# Side-chain swaps in a nanobody against an Agaricales Ser-Thr-rich protein

The target is a Ser-Thr-rich glycosyl-phosphatidyl-inositol-anchored membrane family-domain-containing protein from Agaricales, possibly just one domain of it.

Target sequence: MKFFATLLASSFTVATVAAQFGSALVINTPARLVEGQSALLTWSGGVAPYELSVQAGNAPGKTLEDLGKQDGTSFTWQVDIAAGTSVEFEVVDSAGSVAQSAAVTIQ

Starting nanobody, numbered sequentially rather than by an antibody scheme: QVQLVESGGGSVQPGGSLRLSCVVSGYLSSLARVGWFRQVPGKGLEWVSGIRVESGRTYYADSVKGRFTISQDNAKNTVYLQMNSLKPEDTAMYYCAAHSLSGGFGGPPDYWGKGTQVTVSS

A model of the two together, with the target as the first chain:
């Protein structure tokens, strides 16, 4: 039991971990954000579903807006944060991978 | 080479609490993220919770939100998982896992602990 379980767990765990994560999770940085307009947010990779949020661009760990659970890889965001605010977008997948965009200042 | 050592597992009744610890062999600040995964025998790994070391930002799977709390103590190079209101469904081997600062963002963790067993039964 110990030997078989250890070998199976080690070998199987490595293969399972790789399969569980899919391709690399990446969220694209929007070129421009304008208060009062829509912006298309897109990302790729990882394992659906995802959690999407708007973070303060210059204050790590501060969530400005929770955009919720996403089954797909895009979201049309109504830019309802004031111009002059620096933001970055964060996506978390079902495997616990986290990706973030570069910071963008809302126009 | 970073090593992760879990402790704090055990047996408890439904509704009980346990606190898991993950001690990092080196500086916790050398890691980008630390998280917890769990595995029931014969099933795949399930992500439970994670923390970004630099910012302290925390993340939770839906199944544990409101019941589990992840935290870090940089001075002790330790990450904790406080598990409250435990259910039989939480029974699993719990693994600590981490991403290095030099690793890519996203994808599998770079380091894995050997696990600590949590058993919730009436």
């Amino acid at each position: 039991m110990k030997f078989f379980a250890t070998l199976l767990a080690s070998s199987f765990t490595v293969a399972t971990v790789a399969a569980q994560f899919g391709s690399a999770l990446v969220i694209n940085t929007p070129a421009r954000l304008v208060e009062g307009q829509s912006a298309l947010l897109t990302w790729s990779g990882g394992v659906a579903p995802y959690e999407l949020s708007v973070q303060a661009g210059n204050a790590p760990g501060k969530t400005l807006e929770d955009l919720g659970k996403q089954d797909g890889t895009s979201f049309t965001w109504q830019v309802d944060i004031a111009a002059g605010t620096s933001v970055e977008f964060e996506v978390v997948d079902s495997a616990g991978s986290v990706a973030q965009s570069a910071a963008v200042t809302i126009q | 080479q970073v090593q992760l050592v879990e402790s704090g597992g055990g047996s408890v009744q439904p509704g009980g609490s346990l606190r898991l610890s993950c001690v990092v062999s080196g500086y916790l600040s050398s890691l980008a993220r630390v998280g917890w995964f769990r595995q029931v025998p014969g099933k795949g790994l399930e992500w439970v919770s994670g923390i970004r070391v630099e910012s302290g930002r925390t993340y939770y799977a839906d199944s544990v939100k409101g019941r589990f709390t992840i935290s870090q103590d940089n001075a002790k190079n330790t990450v904790y998982l406080q598990m409250n209101s435990l259910k039989p469904e939480d029974t699993a081997m719990y693994y600590c896992a981490a991403h290095s600062l030099s690793g890519g963002f996203g994808g599998p963790p770079d380091y894995w602990g050997k696990g600590t067993q949590v058993t919730v039964s009436s």

Every structure and binding effect described here is a computed prediction, not a measurement.

## R57L and G107K

The modelled interface after R57L and G107K is far less stable. In the starting binder, CDR2's Arg57 forms a salt bridge with target Glu90, hydrogen-bonds to Thr63 and rests against Gln55 and Gly61. Binder Gly107, in CDR3, hydrogen-bonds through its backbone to target Ser97. Leucine cannot make arginine's polar contacts, but the mutant has no reliable pose, and either swap could be responsible.

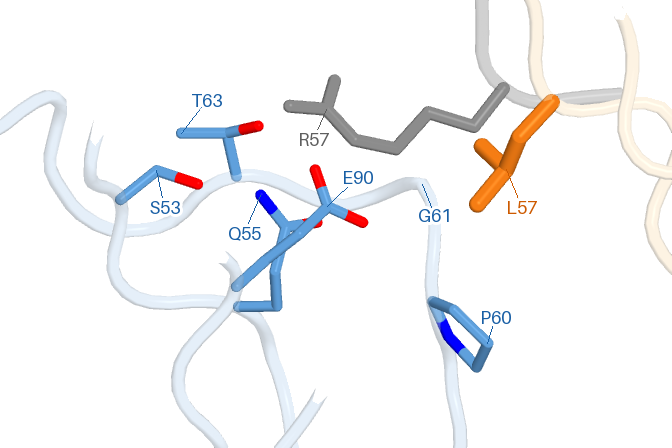
R57L near target Gln55, Thr63 and Glu90, with the old side chain gray, the new one orange and target residues blue. Dashes in these pictures mark polar contacts in a single prediction; the description keeps to bonds found in a majority of the models.

## S55N

The S55N mutant is predicted to bind more favorably than the starting design and becomes the incumbent. The binder's CDR2 Ser55 only leans on target Pro60, whereas the longer asparagine hydrogen-bonds to that proline's backbone. This plausibly outweighs losing the bonds from binder Arg57 to target Thr63 and binder Asp62 to target Lys69.

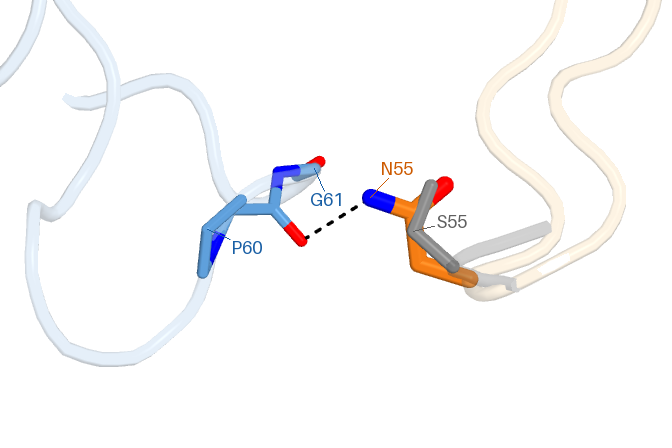
S55N beside target Pro60 and Gly61.

## Y59F and F105L

Introducing Y59F and F105L sharply lowers predicted affinity. In the binder's CDR2, Phe59 keeps tyrosine's packing against target Glu90, Val92 and Val98, but lacks the hydroxyl that bonds to Glu90. CDR3 position 105 only grazes target Val98 with either side chain. The missing hydrogen bond is the natural suspect, although other contacts change too, including loss of the salt bridge from binder Lys65 to target Glu51.

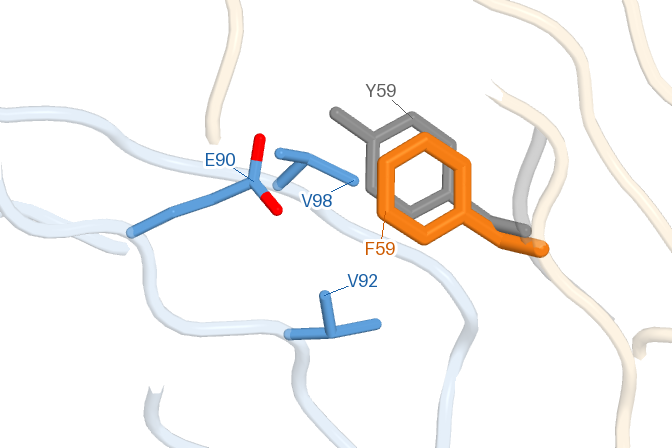
Y59F with target Glu90, Val92 and Val98.

## R33N

With R33N in place, the target is predicted to be engaged less well than by the incumbent. The binder's CDR1 Arg33 lies against target Val98, while asparagine makes no lasting contact. Arginine's long hydrocarbon stem probably provides reach and a nonpolar surface that suit the valine.

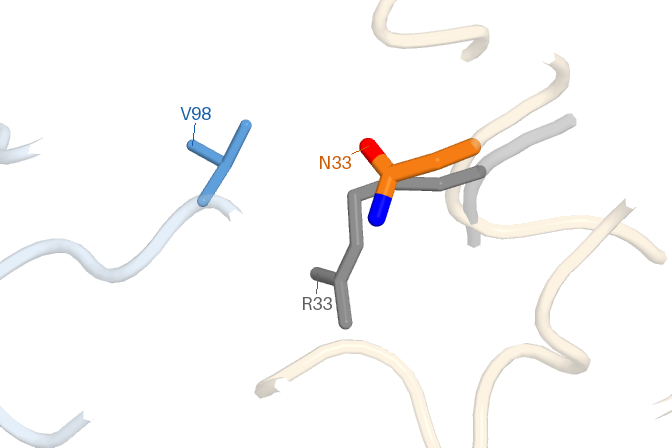
R33N beside target Val98.

## R57Y and P108L

R57Y with P108L gives a much less stable predicted interface. Tyrosine cannot reproduce binder Arg57's salt bridge to target Glu90. Leucine replaces the rigid CDR3 proline that sits against target Ala18 and Phe21. The model finds no convincing pose, so the two effects cannot be separated.

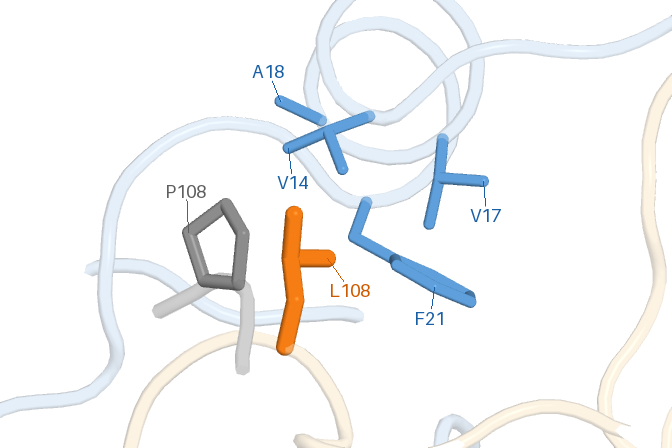
P108L near target Val17, Ala18 and Phe21.

## G104R and F105I

The G104R and F105I mutant is predicted to bind more favorably and takes over as the incumbent. Binder Gly104 has no steady contact, but arginine hydrogen-bonds to target Thr29 and the Gln100 backbone, and packs against Gln100. Binder Ile105 settles on target Ala24 and Val26, a nonpolar patch suited to a branched aliphatic side chain.

The pose shifts, and binder Gly106 gains a backbone hydrogen bond with target Leu25. The bonds to target Thr63 and Lys69 also return. The credit belongs to the pair.

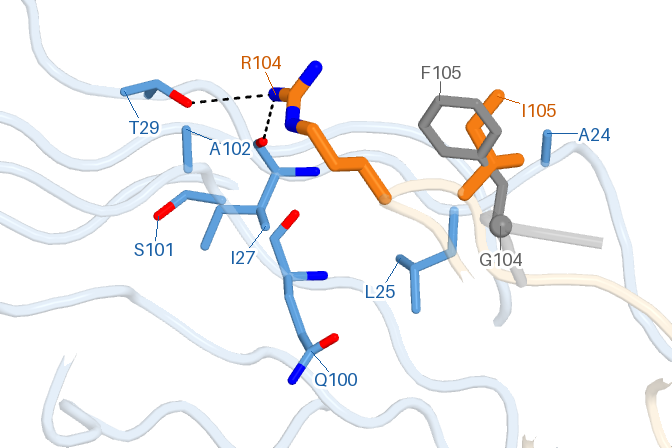
G104R and F105I near target Ala24, Thr29 and Gln100, with the old binder laid onto the new pose.

## R52Y and G106A

Adding R52Y and G106A greatly reduces computed affinity. The binder's CDR2 Arg52 hydrogen-bonds to target Gln100, whereas tyrosine rests on Val98 instead. Binder Ala106 loses glycine's backbone bond to target Leu25 and merely brushes that region. Even a methyl group may hinder such a close approach, but the pose also moves and neither swap is isolated.

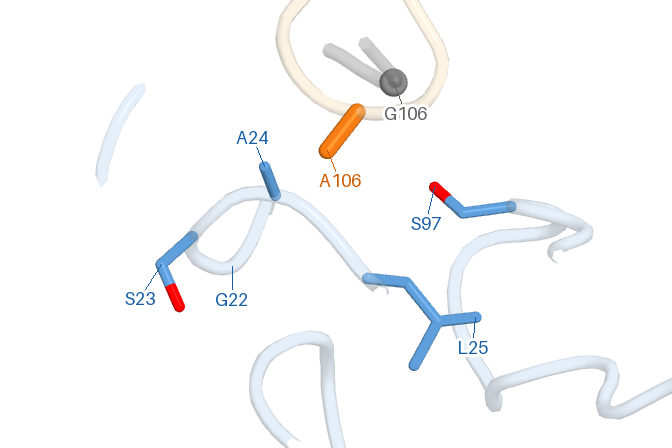
G106A near target Ala24, Leu25 and Ser97, with the old binder laid onto the new pose.

## G107Y

With G107Y, modelled engagement of the target is far poorer. Binder position 107 loses its backbone bond to target Ser97, and the ring finds no stable partner. Its neighbors suffer too: binder Arg104, Ile105 and Gly106 lose contacts with target Gln100, Val26 and Leu25, respectively. The loop probably needs glycine's small size or backbone freedom here.

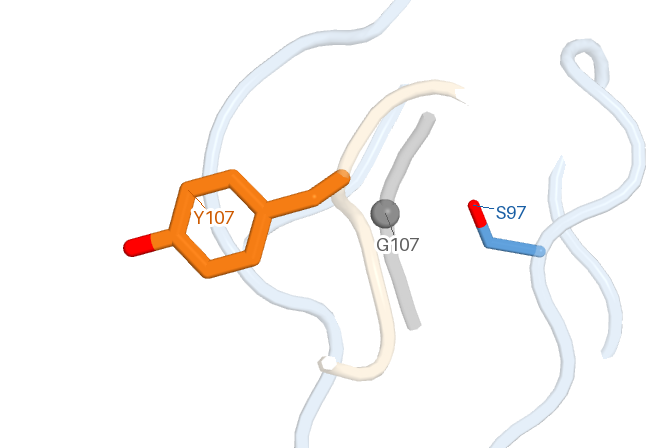
G107Y beside target Ser97.

## R57L and Y59N

After R57L and Y59N, the interface is predicted to be far less stable, with no dependable pose. The pair removes binder Arg57's salt bridge and Tyr59's hydrogen-bonding hydroxyl, both directed at target Glu90. It also removes the ring covering target Val92 and Val98. Together, these losses plausibly undo CDR2's grip.

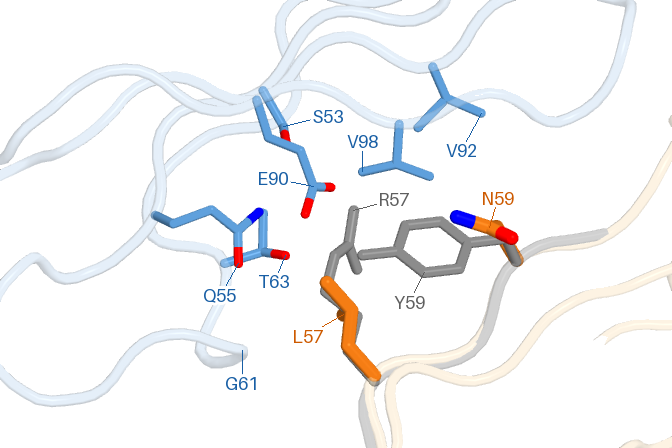
R57L and Y59N near target Glu90, Val92 and Val98, with the mutant laid onto the earlier design's pose.

## R104E and G107F

The R104E and G107F mutant is predicted to bind less favorably than the incumbent. Neither new binder residue holds a contact, so the bonds to target Thr29, Gln100 and Ser97 disappear as the pose shifts. This fits a preference for Arg104 and Gly107, though the contacts do not explain why the drop is smaller than for G107Y alone.

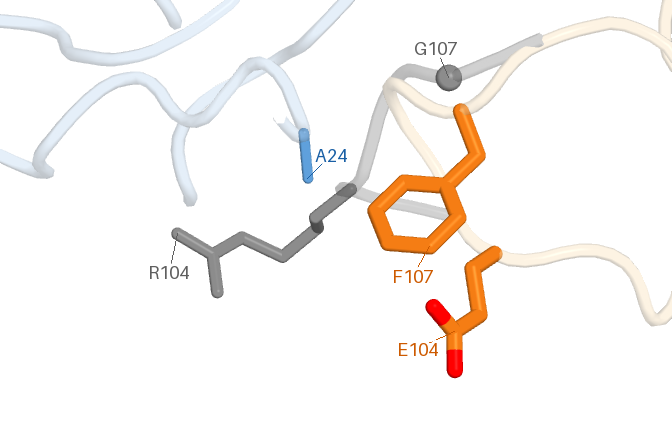
R104E and G107F with target Ala24, the old binder laid onto the new pose.

## S100T and G103D

Introducing S100T and G103D raises predicted affinity, and both CDR3 swaps are carried forward. Binder position 100 makes no steady contact before or after, and Asp103 adds only a glancing touch on target Gln100. The contacts do not explain the gain. A better-organized loop is possible, but that is conjecture.

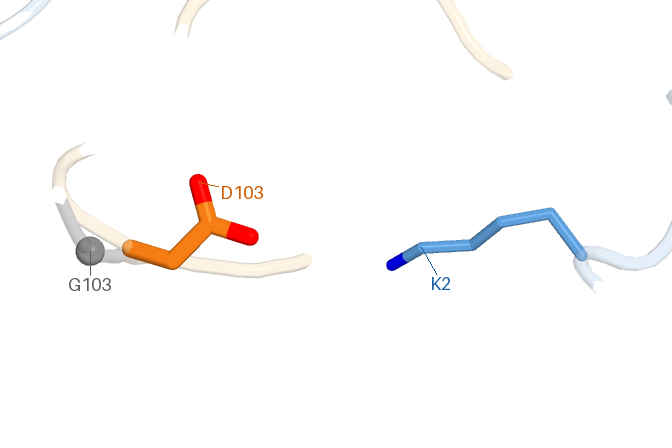
G103D with target Lys2.

## Y111K

With Y111K, the target is expected to be engaged about as well as by the incumbent, which stays. Neither side chain at this binder CDR3 position has a lasting target contact, which probably explains why such different chemistry is tolerated.

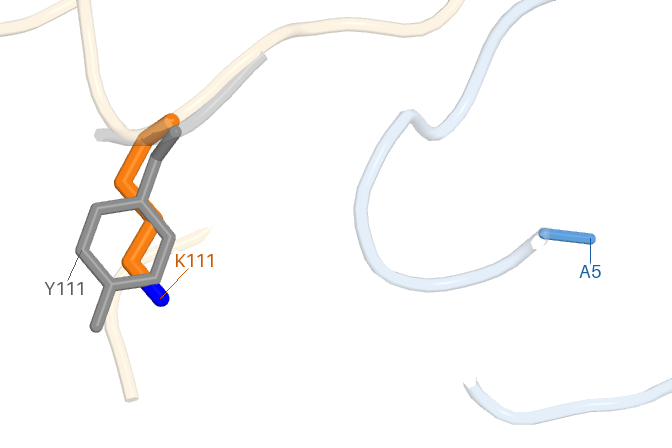
Y111K with target Ala5.

## R104N and P108A

The computed interface after R104N and P108A is much less stable. In the incumbent, Arg104 now lies along target Gln100, Ser101 and Ala102, with a backbone bond to Gln100. Asparagine keeps none of this. Binder Ala108 still touches target Phe21 and adds Phe4, but binder Gly106 loses its backbone bonds to target Leu25 and Val98. The shorter side chain, the lost proline rigidity or both may unseat the loop.

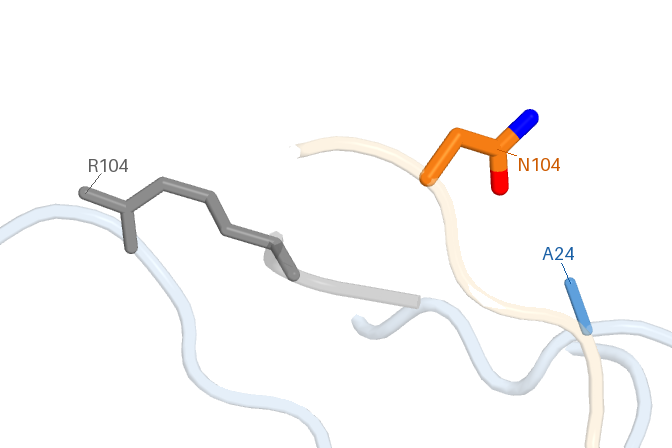
R104N with target Ala24, the old binder laid onto the new pose.

## R104K and D110A

R104K with D110A is computed to bind less favorably than the incumbent. Binder Lys104 keeps the charge but only skims the target around Val26 and Gln100. Binder position 110 has no steady contact either way. Arginine's shape therefore seems to matter beyond its charge, although D110A could act indirectly.

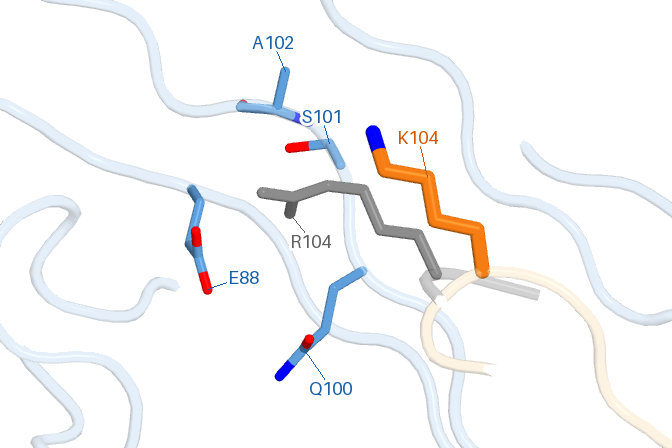
R104K near target Glu88, Gln100, Ser101 and Ala102.

## R33E

R33E causes a large fall in predicted affinity and leaves no trustworthy pose. Like asparagine, glutamate is shorter than the binder arginine that reaches target Val98. It also brings negative charge toward a face that carries target Glu90, which may explain the heavier penalty.

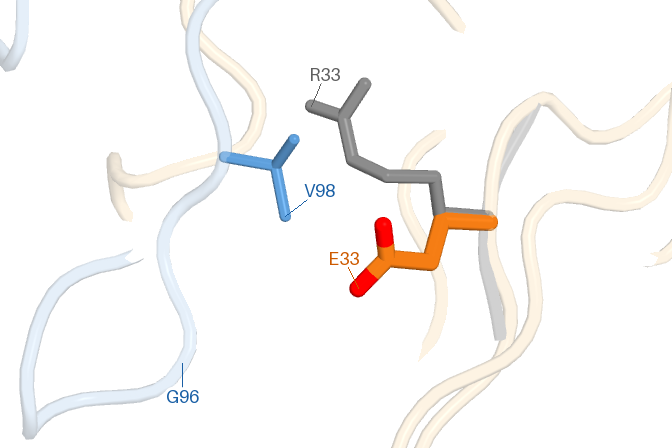
R33E near target Gly96 and Val98, with the mutant laid onto the earlier design's pose.

## Y59F and L101R

With Y59F and L101R, the modelled binder engages the target far less well. Binder Phe59 again keeps its packing but loses the bond to target Glu90, while CDR3 position 101 has no steady contact before or after. The pose shifts, and binder Arg57 stops packing against target Gln55 and Glu90. Both Y59F mutants implicate the hydroxyl, though neither tests it alone.

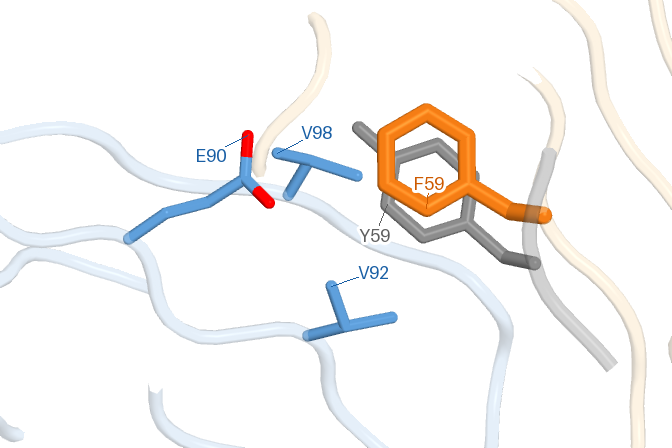
Y59F with target Glu90, Val92 and Val98.

## R57K and D103E

R57K and D103E leave the predicted interface less stable. Binder Lys57 keeps contact with target Gly61 and Thr63, but loses the Glu90 salt bridge and the packing on Gln55. Binder Glu103 gives up aspartate's light touch on target Gln100. The salt bridge is the likelier cause, suggesting that arginine's reach and broad guanidinium group matter here.

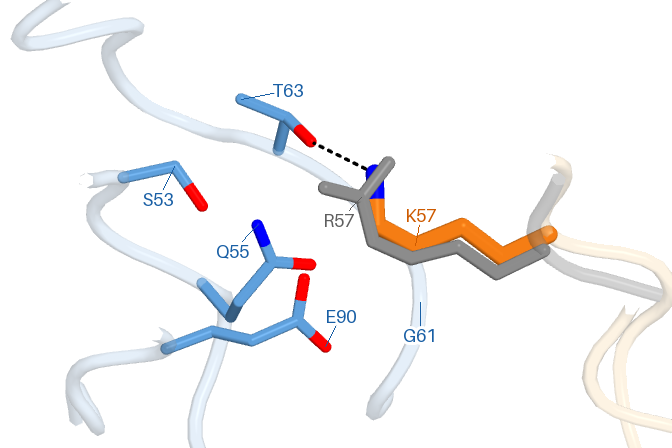
R57K near target Gln55, Gly61, Thr63 and Glu90.

## What this target wants from a binder

The best design carries S55N, S100T, G103D, G104R and F105I. It is predicted to bind far better than the starting nanobody, with a confidently modelled interface.

Final sequence: QVQLVESGGGSVQPGGSLRLSCVVSGYLSSLARVGWFRQVPGKGLEWVSGIRVENGRTYYADSVKGRFTISQDNAKNTVYLQMNSLKPEDTAMYYCAAHTLSDRIGGPPDYWGKGTQVTVSS

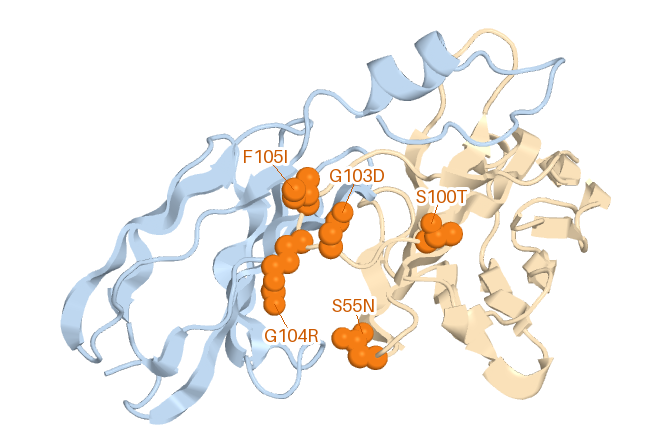
The whole final complex, with the target pale blue, the binder pale orange and side chains that differ from the start as orange spheres.

The predictions favor a polar CDR2 network around target Glu90: salt bridges from binder Arg52 and Arg57, and a hydrogen bond from Tyr59. Binder Asn55 adds a bond to the target's Pro60 backbone. Target Val98 appears to want cover from the binder's Tyr59 ring and long Arg33 side chain.

In the binder's CDR3, they favor Arg104 along target residues 100 to 102, with aliphatic Ile105 on target Val26. Glycines at binder positions 106 and 107 seem to let the loop approach the target's strands closely. Binder Thr100 and Asp103 are favored as a pair for unclear reasons, while position 111 tolerates lysine.

Binder Pro108, Pro109, Phe37 and Trp112 cover target Phe21. Other framework contacts, never varied here, include binder Leu45 on target Phe12 and binder Trp47 on target Ala95 and Gly96.

The clearest predicted things to avoid in the binder are a shorter or acidic residue at 33 and a bulky ring at 107. The paired swaps also argue, less directly, against replacing Arg52, Tyr59, Gly106 or Pro108, and against treating lysine as a substitute for arginine at 57 or 104.